Engineer: The target is an RWD domain-containing protein from Drosophila, with this sequence: MALRIQANAKWNSERVAKFHADLQKIEIRTMHYLGLAYLVLSHKPQLKLKVPLSTLNYDEGHPGGLALQLIFTCPRNYPLQKPKVEIVEKRNIAKVLEEALLDEIDLTLDQHFGLQMIVPVVTRLQMLLNAALRRQTLES

The starting design is a 75-residue minibinder: MSKLLKDFLKEIKKVSSSGLKKELREFFREFKKNGGGYYELQDAYHEIIEELRENGKFNKEIAQLFLELLEEAIQ

Predicted complex (target, then binder):
Amino acid sequence: MALRIQANAKWNSERVAKFHADLQKIEIRTMHYLGLAYLVLSHKPQLKLKVPLSTLNYDEGHPGGLALQLIFTCPRNYPLQKPKVEIVEKRNIAKVLEEALLDEIDLTLDQHFGLQMIVPVVTRLQMLLNAALRRQTLES
Amino acid sequence: MSKLLKDFLKEIKKVSSSGLKKELREFFREFKKNGGGYYELQDAYHEIIEELRENGKFNKEIAQLFLELLEEAIQ
Repeated sequence: MALRIQANAKWNSERVAKFHADLQKIEIRTMHYLGLAYLVLSHKPQLKLKVPLSTLNYDEGHPGGLALQLIFTCPRNYPLQKPKVEIVEKRNIAKVLEEALLDEIDLTLDQHFGLQMIVPVVTRLQMLLNAALRRQTLES
Repeated sequence: MSKLLKDFLKEIKKVSSSGLKKELREFFREFKKNGGGYYELQDAYHEIIEELRENGKFNKEIAQLFLELLEEAIQ
């Protein structure tokens, strides 16, 4: 009885993990279809993604061009649990802007809890970076 | 199976927040009874979550219950 119950619980846990992993694969396919850049850093023990973001013409040395990298660390039951999101490799990101980006990440995760969360975070932060550059340009 | 899902989505709109847990348990019971499994749940997952969120009914407690019921339904 007890060994049979334990084995069944383990088997069910593995199928639940696969269910969430398949949902995560669907989101990665969505990112690919949308042309969003990403690098899979790890599949185990958790899905870990690195997503570069930059303003238009950053590579051409535009004065005030903005860039960063997002690192998403997804728990095994993502998207029924929020990912950890880190901003790293910042270029020309003022602290006030970084605080606004972190606030928008938190808001977007809440707004999409239970659904794909990586895609909307990436797209909204891209919009914020572009808006921030536009404001800098207009003020000069 | 499509009708069962449609009826449940309508019930989510109608049910009070206090009655939601009962409706979730009943949906998964009927879902299993009608032969629903892994792939049917994959198809239904986003529709259920979206309906719960649109009606202000998807919180931490409901998410935990949904996970428990999903685990049970997948086997």

How does it sit?

Analyst: All structures and binding effects here are computed, with no binder made or measured. The binder uses helices 3 and 4 and the loop between them. Its Y38, L41, Q42, Y45, L70 and I74 surround target F19, while its F66 and L67 cover target L80. Binder I49, R53 and F58 meet the target's F113–L115 loop.

Engineer: How does K to E at position 60 change affinity?

Analyst: It probably raises it greatly, and this variant becomes the baseline. The lysine, in helix 4, has no lasting contact, whereas glutamate lies against target F113. Binder Q42 also gains a hydrogen bond to target D22, so the whole binder may seat better.

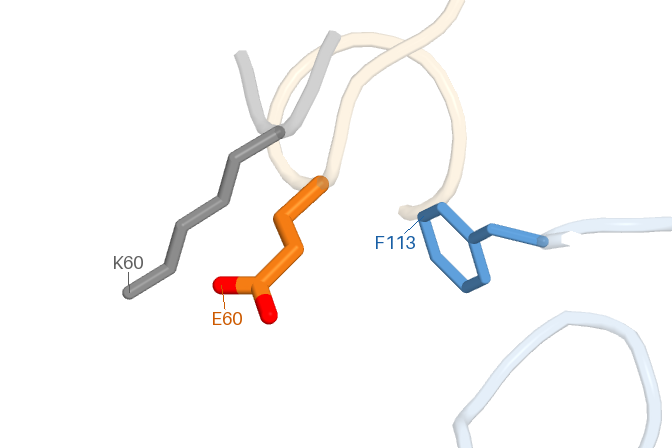
K to E at position 60 beside target F113, with the old side chain gray, the new one orange and the target blue. Throughout, dashed lines are the polar contacts of just the one model drawn; only those that persist from model to model count as bonds in the text.

Engineer: Will F to Y at position 58, with Q to T at 64, strengthen engagement?

Analyst: No, predicted binding is far weaker, with no reliable placement. The binder's loop residue F58 nestles against target L80, F113 and G114, while Q64 has no steady partner. A hydroxyl may suit that greasy spot poorly, though the threonine could contribute.

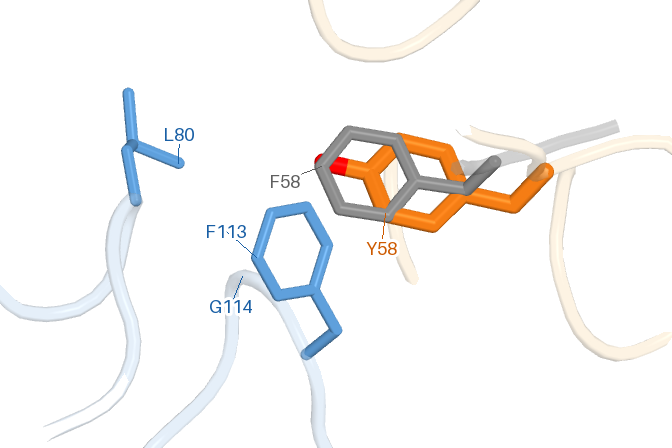
F to Y at position 58, with target L80, F113 and G114.

Engineer: Can L to K at position 41, with E to I at 72, be regarded as beneficial?

Analyst: No, it is predicted to be very detrimental. Leucine in helix 3 rests on target F19, which lysine only grazes, and neighboring binder Q42 loses its hydrogen bond. Position 72 has no steady contact either way, so a charge replacing hydrophobic cover is the likelier cause.

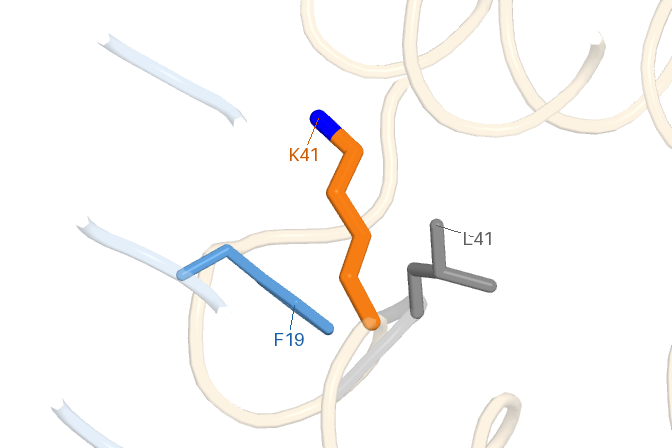
L to K at position 41, with target F19.

Engineer: True or false: combining L to I at position 41, Y to F at 45 and R to Q at 53 weakens binding.

Analyst: True, the prediction is far worse and the placement uncertain. In the baseline, binder Y45 hydrogen-bonds to the backbone of target G114, and R53 to that of target D110, Q111 and F113. Phenylalanine lacks the hydroxyl, glutamine has less reach, and isoleucine may fit target F19 differently. Their shares can't be separated.

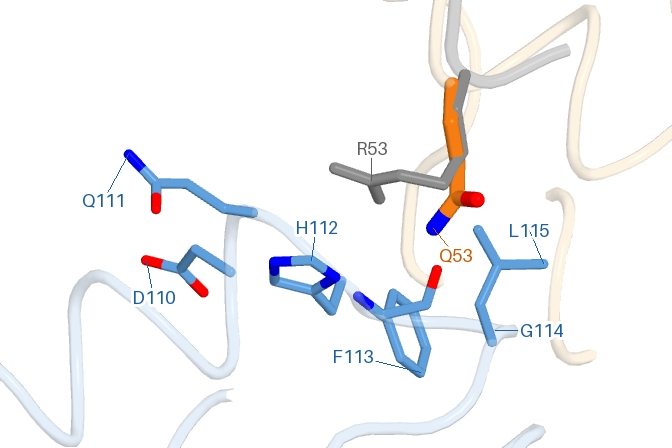
R to Q at position 53, overlaid on the baseline pose, with target D110 through L115.

Engineer: Is binding gained or reduced with F to I at position 66 and L to Q at 67?

Analyst: Gained, by prediction, making this the baseline. Isoleucine keeps the contact with target L80. Glutamine trades leucine's packing against target H20, N77 and L80 for a hydrogen bond to H20. A polar partner may suit that histidine, but neither helix 4 substitution is isolated.

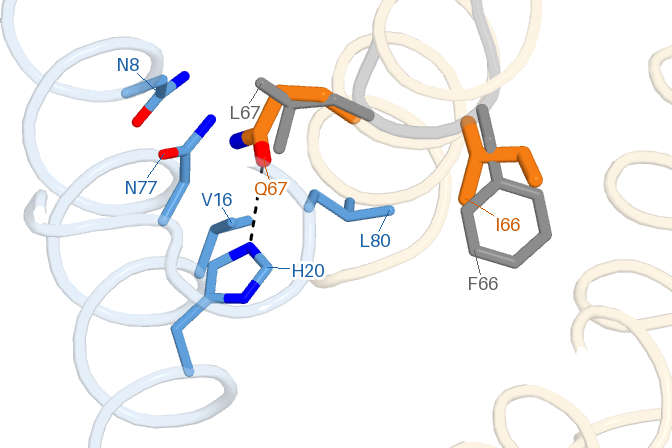
L to Q at position 67 and F to I at 66, with target H20, N77 and L80.

Engineer: What do Q to I at position 42, I to F at 74 and Q to S at 75 do to affinity?

Analyst: They probably raise it, and all carry forward. Isoleucine offers target F19 a nonpolar neighbor, and phenylalanine covers target R15, V16 and F19 as its predecessor does. The binder's last residue shifts its backbone hydrogen bond from target R15 to N12. Better burial of F19 is a plausible explanation.

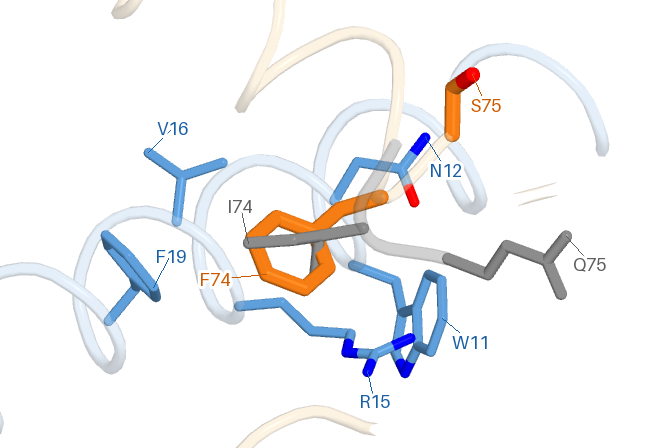
I to F at position 74 and Q to S at 75, with target N12, R15, V16 and F19.

Engineer: Will Y to E at position 45 and E to Y at 50 make engagement stronger?

Analyst: No, it is modelled as about equal, so the baseline stays. Glutamate keeps target F19 but loses L23, P79, L80 and G114, and hydrogen-bonds to target H20 as binder Q67 lets go. Position 50 still touches target L115. The new contacts may offset the lost ones.

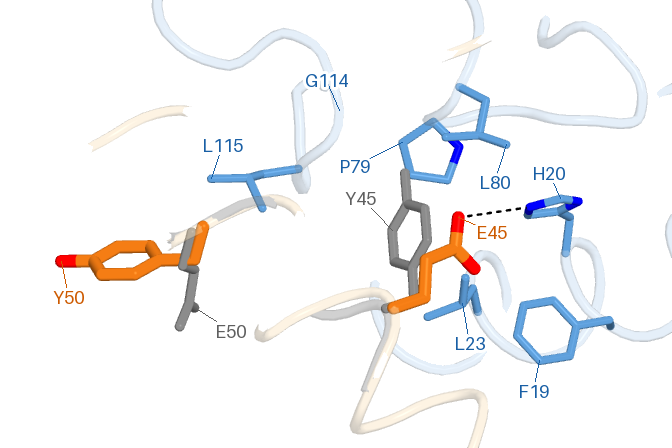
Y to E at position 45 and E to Y at 50, with target F19, H20, L80 and L115.

Engineer: Are Y to L at position 45, R to A at 53 and F to W at 74 beneficial?

Analyst: No, they are predicted to be severely detrimental, leaving no dependable pose. Leucine and alanine cannot make the old side-chain hydrogen bonds to the target's loop, and tryptophan may crowd target V16 and F19. Any of these could be responsible.

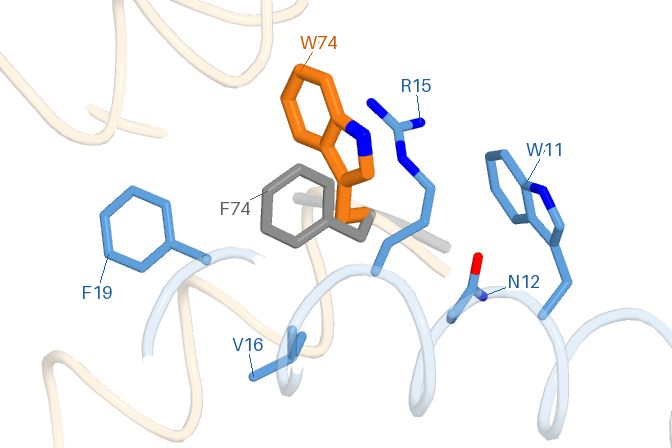
F to W at position 74, overlaid on the baseline pose, with target R15, V16 and F19.

Engineer: True or false: Q to W at position 67, L to W at 70 and S to W at 75 loosen binding.

Analyst: True, predicted binding falls sharply. Binder W67 spreads over target V16, H20, N77 and L80 but forfeits the H20 hydrogen bond. Binder W70 adds target V16, and W75 keeps the backbone bond to target N12. Yet binder F74 loses target F19, suggesting that the bulk displaces useful packing.

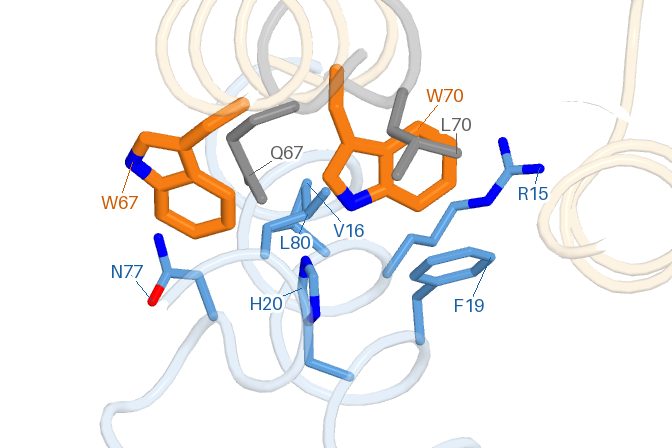
Q to W at position 67 and L to W at 70, with target V16, F19, H20 and L80.

Engineer: Is binding gained or reduced with R to K at position 53?

Analyst: Neither, the prediction is about level, and arginine stays. Lysine loses the bond to target D110 but keeps those to the Q111 and F113 backbone. A long, positive donor seems sufficient for those carbonyls.

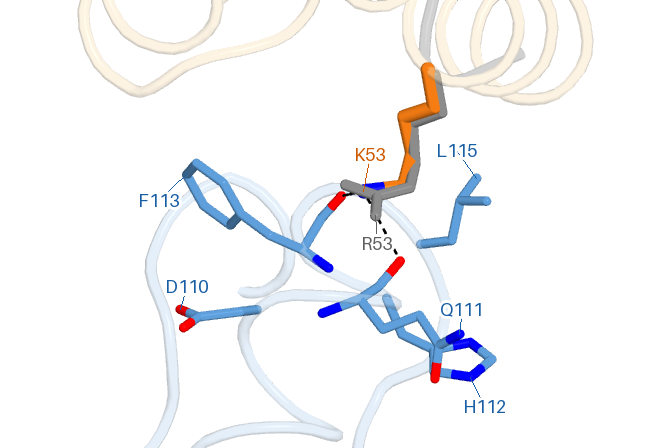
R to K at position 53, with target D110, Q111, H112, F113 and L115.

Engineer: How do Y to S at position 45 and A to W at 63 affect affinity?

Analyst: They probably lower it greatly, and no convincing pose emerges. Serine is too short to span target F19, L23 and L80 as tyrosine does. Alanine sits against target F113, where tryptophan may not fit.

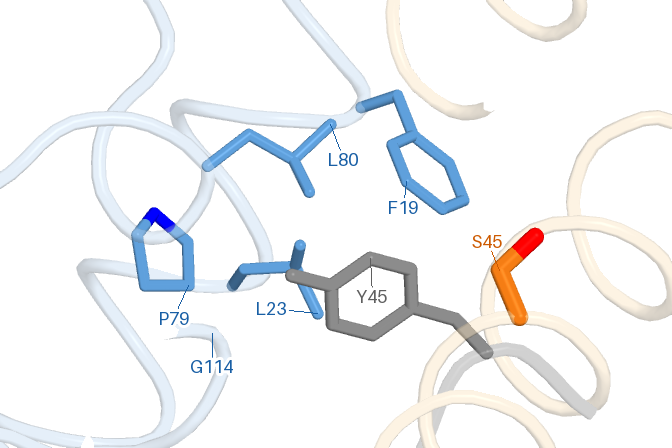
Y to S at position 45, overlaid on the baseline pose, with target F19, L23, P79, L80 and G114.

Engineer: Will F to H at position 58 let the binder engage more strongly?

Analyst: No, far less strongly in the model. Histidine gains a hydrogen bond to the backbone of target F113 but loses L80 and G114, and binder R53 loosens its hold. Together with the tyrosine variant, this suggests the site prefers a nonpolar ring.

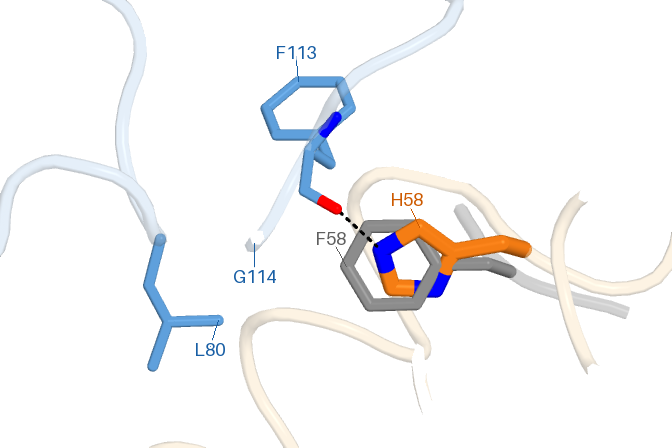
F to H at position 58, with target L80, F113 and G114.

Engineer: Can Y to F at position 38, Y to R at 45 and E to I at 60 be considered beneficial?

Analyst: No, the computed effect is strongly detrimental, with no trustworthy placement. Phenylalanine lacks the hydroxyl for bonding to target D22, arginine brings charge among the nonpolar residues around target F19, and isoleucine replaces the favorable glutamate beside target F113. Each is a plausible cause.

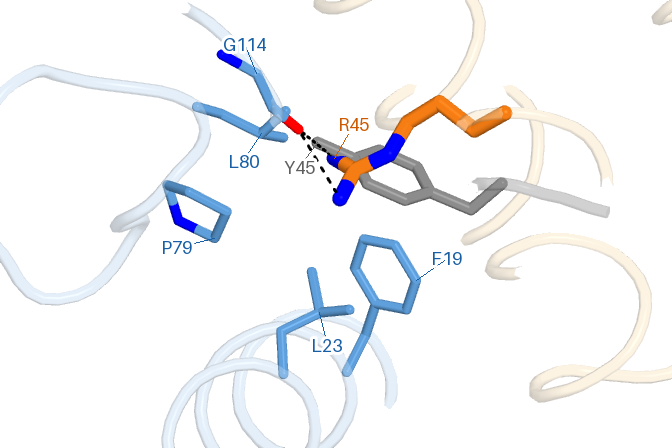
Y to R at position 45, with target F19, L23, P79, L80 and G114.

Engineer: True or false: Y to I at position 45, I to H at 66 and Q to M at 67 reduce binding.

Analyst: True, it is expected to be far weaker, and the pose is unresolved. Isoleucine can't hydrogen-bond to target G114, nor methionine readily to target H20, and histidine puts polarity against target L80. The losses may add up.

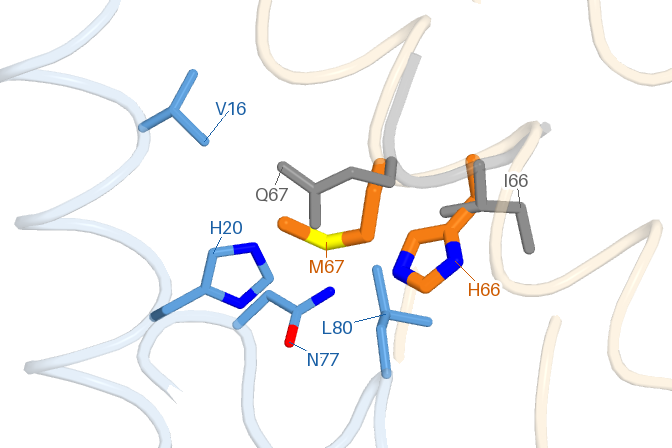
Q to M at position 67 and I to H at 66, overlaid on the baseline pose, with target H20 and L80.

Engineer: Is binding gained or reduced with H to V at position 46, I to V at 49 and E to Q at 50?

Analyst: Predicted binding is gained, and this becomes the baseline. Along helix 3, position 46 still only brushes the target, 49 keeps target G114 and L115, and 50 keeps L115. Binder Q67 picks up target L80 as F58 releases it. These contacts don't explain the gain.

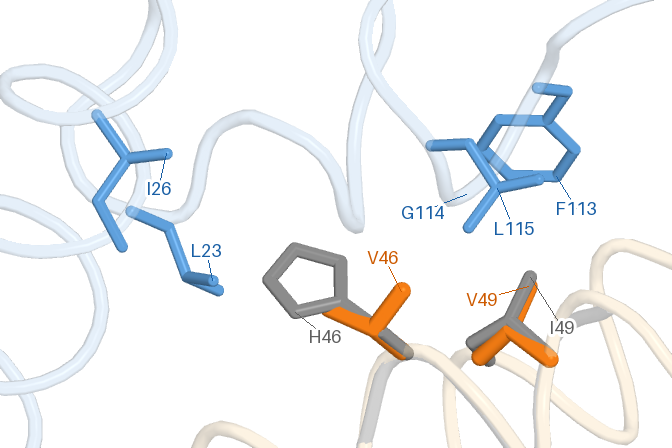
I to V at position 49 and H to V at 46, with target L23, G114 and L115.

Engineer: How do Y to E at position 38, Q to K at 50 and F to Y at 74 change affinity?

Analyst: They probably leave it about unchanged, so none is kept. Glutamate exchanges tyrosine's hydrogen bonds and F19 packing for salt bridges with target R15 and K18. Binder Y74 loses target F19 but gains a backbone bond to N12, and K50 still meets target L115. Charge pairing may compensate for lost packing.

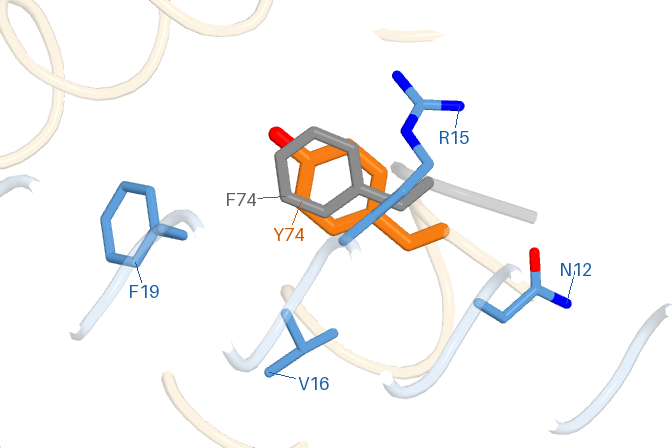
F to Y at position 74, with target N12, R15, V16 and F19.

Engineer: Will I to L at position 42, R to K at 53 and Q to E at 67 strengthen engagement?

Analyst: No, it is predicted to be similar, and the baseline stands. Leucine reaches beyond target F19 to D22 and L23, lysine again drops target D110, and glutamate keeps target L80 without bonding to H20. That bond appears dispensable here.

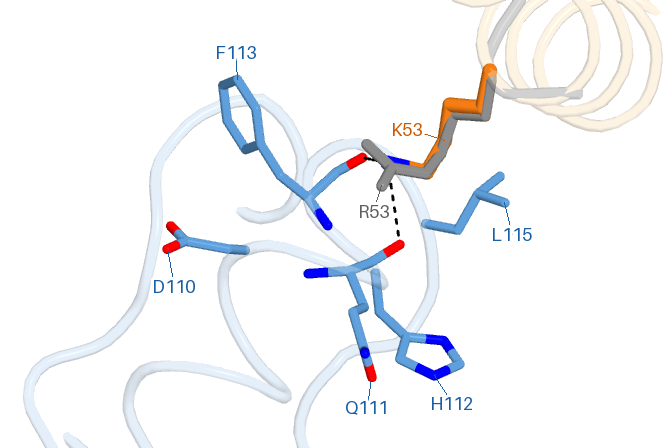
R to K at position 53, with target D110, Q111, H112, F113 and L115.

Engineer: Which design is best overall?

Analyst: The variant that adds V46, V49 and Q50, which also carries I42, E60, I66, Q67, F74 and S75. Its modelled interface is confident, and its predicted binding far exceeds the start's: MSKLLKDFLKEIKKVSSSGLKKELREFFREFKKNGGGYYELIDAYVEIVQELRENGKFNEEIAQLIQELLEEAFS

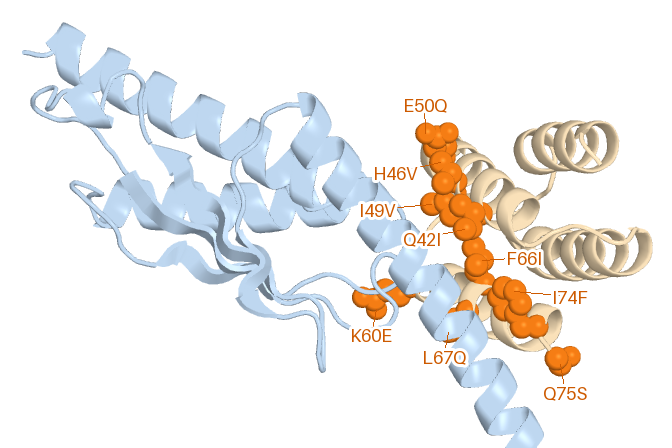
The final complex, with the target pale blue, the binder pale orange and side chains that differ from the start as orange spheres.

Engineer: What does this target want from a binder?

Analyst: The predictions favor nonpolar cover for target F19 from binder positions 41, 42, 70 and 74, and for target L80 from 66. Tyrosine at 45 bridges both, with glutamate the only replacement tolerated in the combinations tried. Along the target's D110–L115 stretch, they favor phenylalanine at 58, glutamate at 60 and arginine or lysine at 53. Position 38 accepts tyrosine or an acid, and 67 glutamine or glutamate.

They disfavor polar rings at 58 and, less certainly because those substitutions come in groups, charge at 41, short side chains at 53 and tryptophans crowded along helix 4.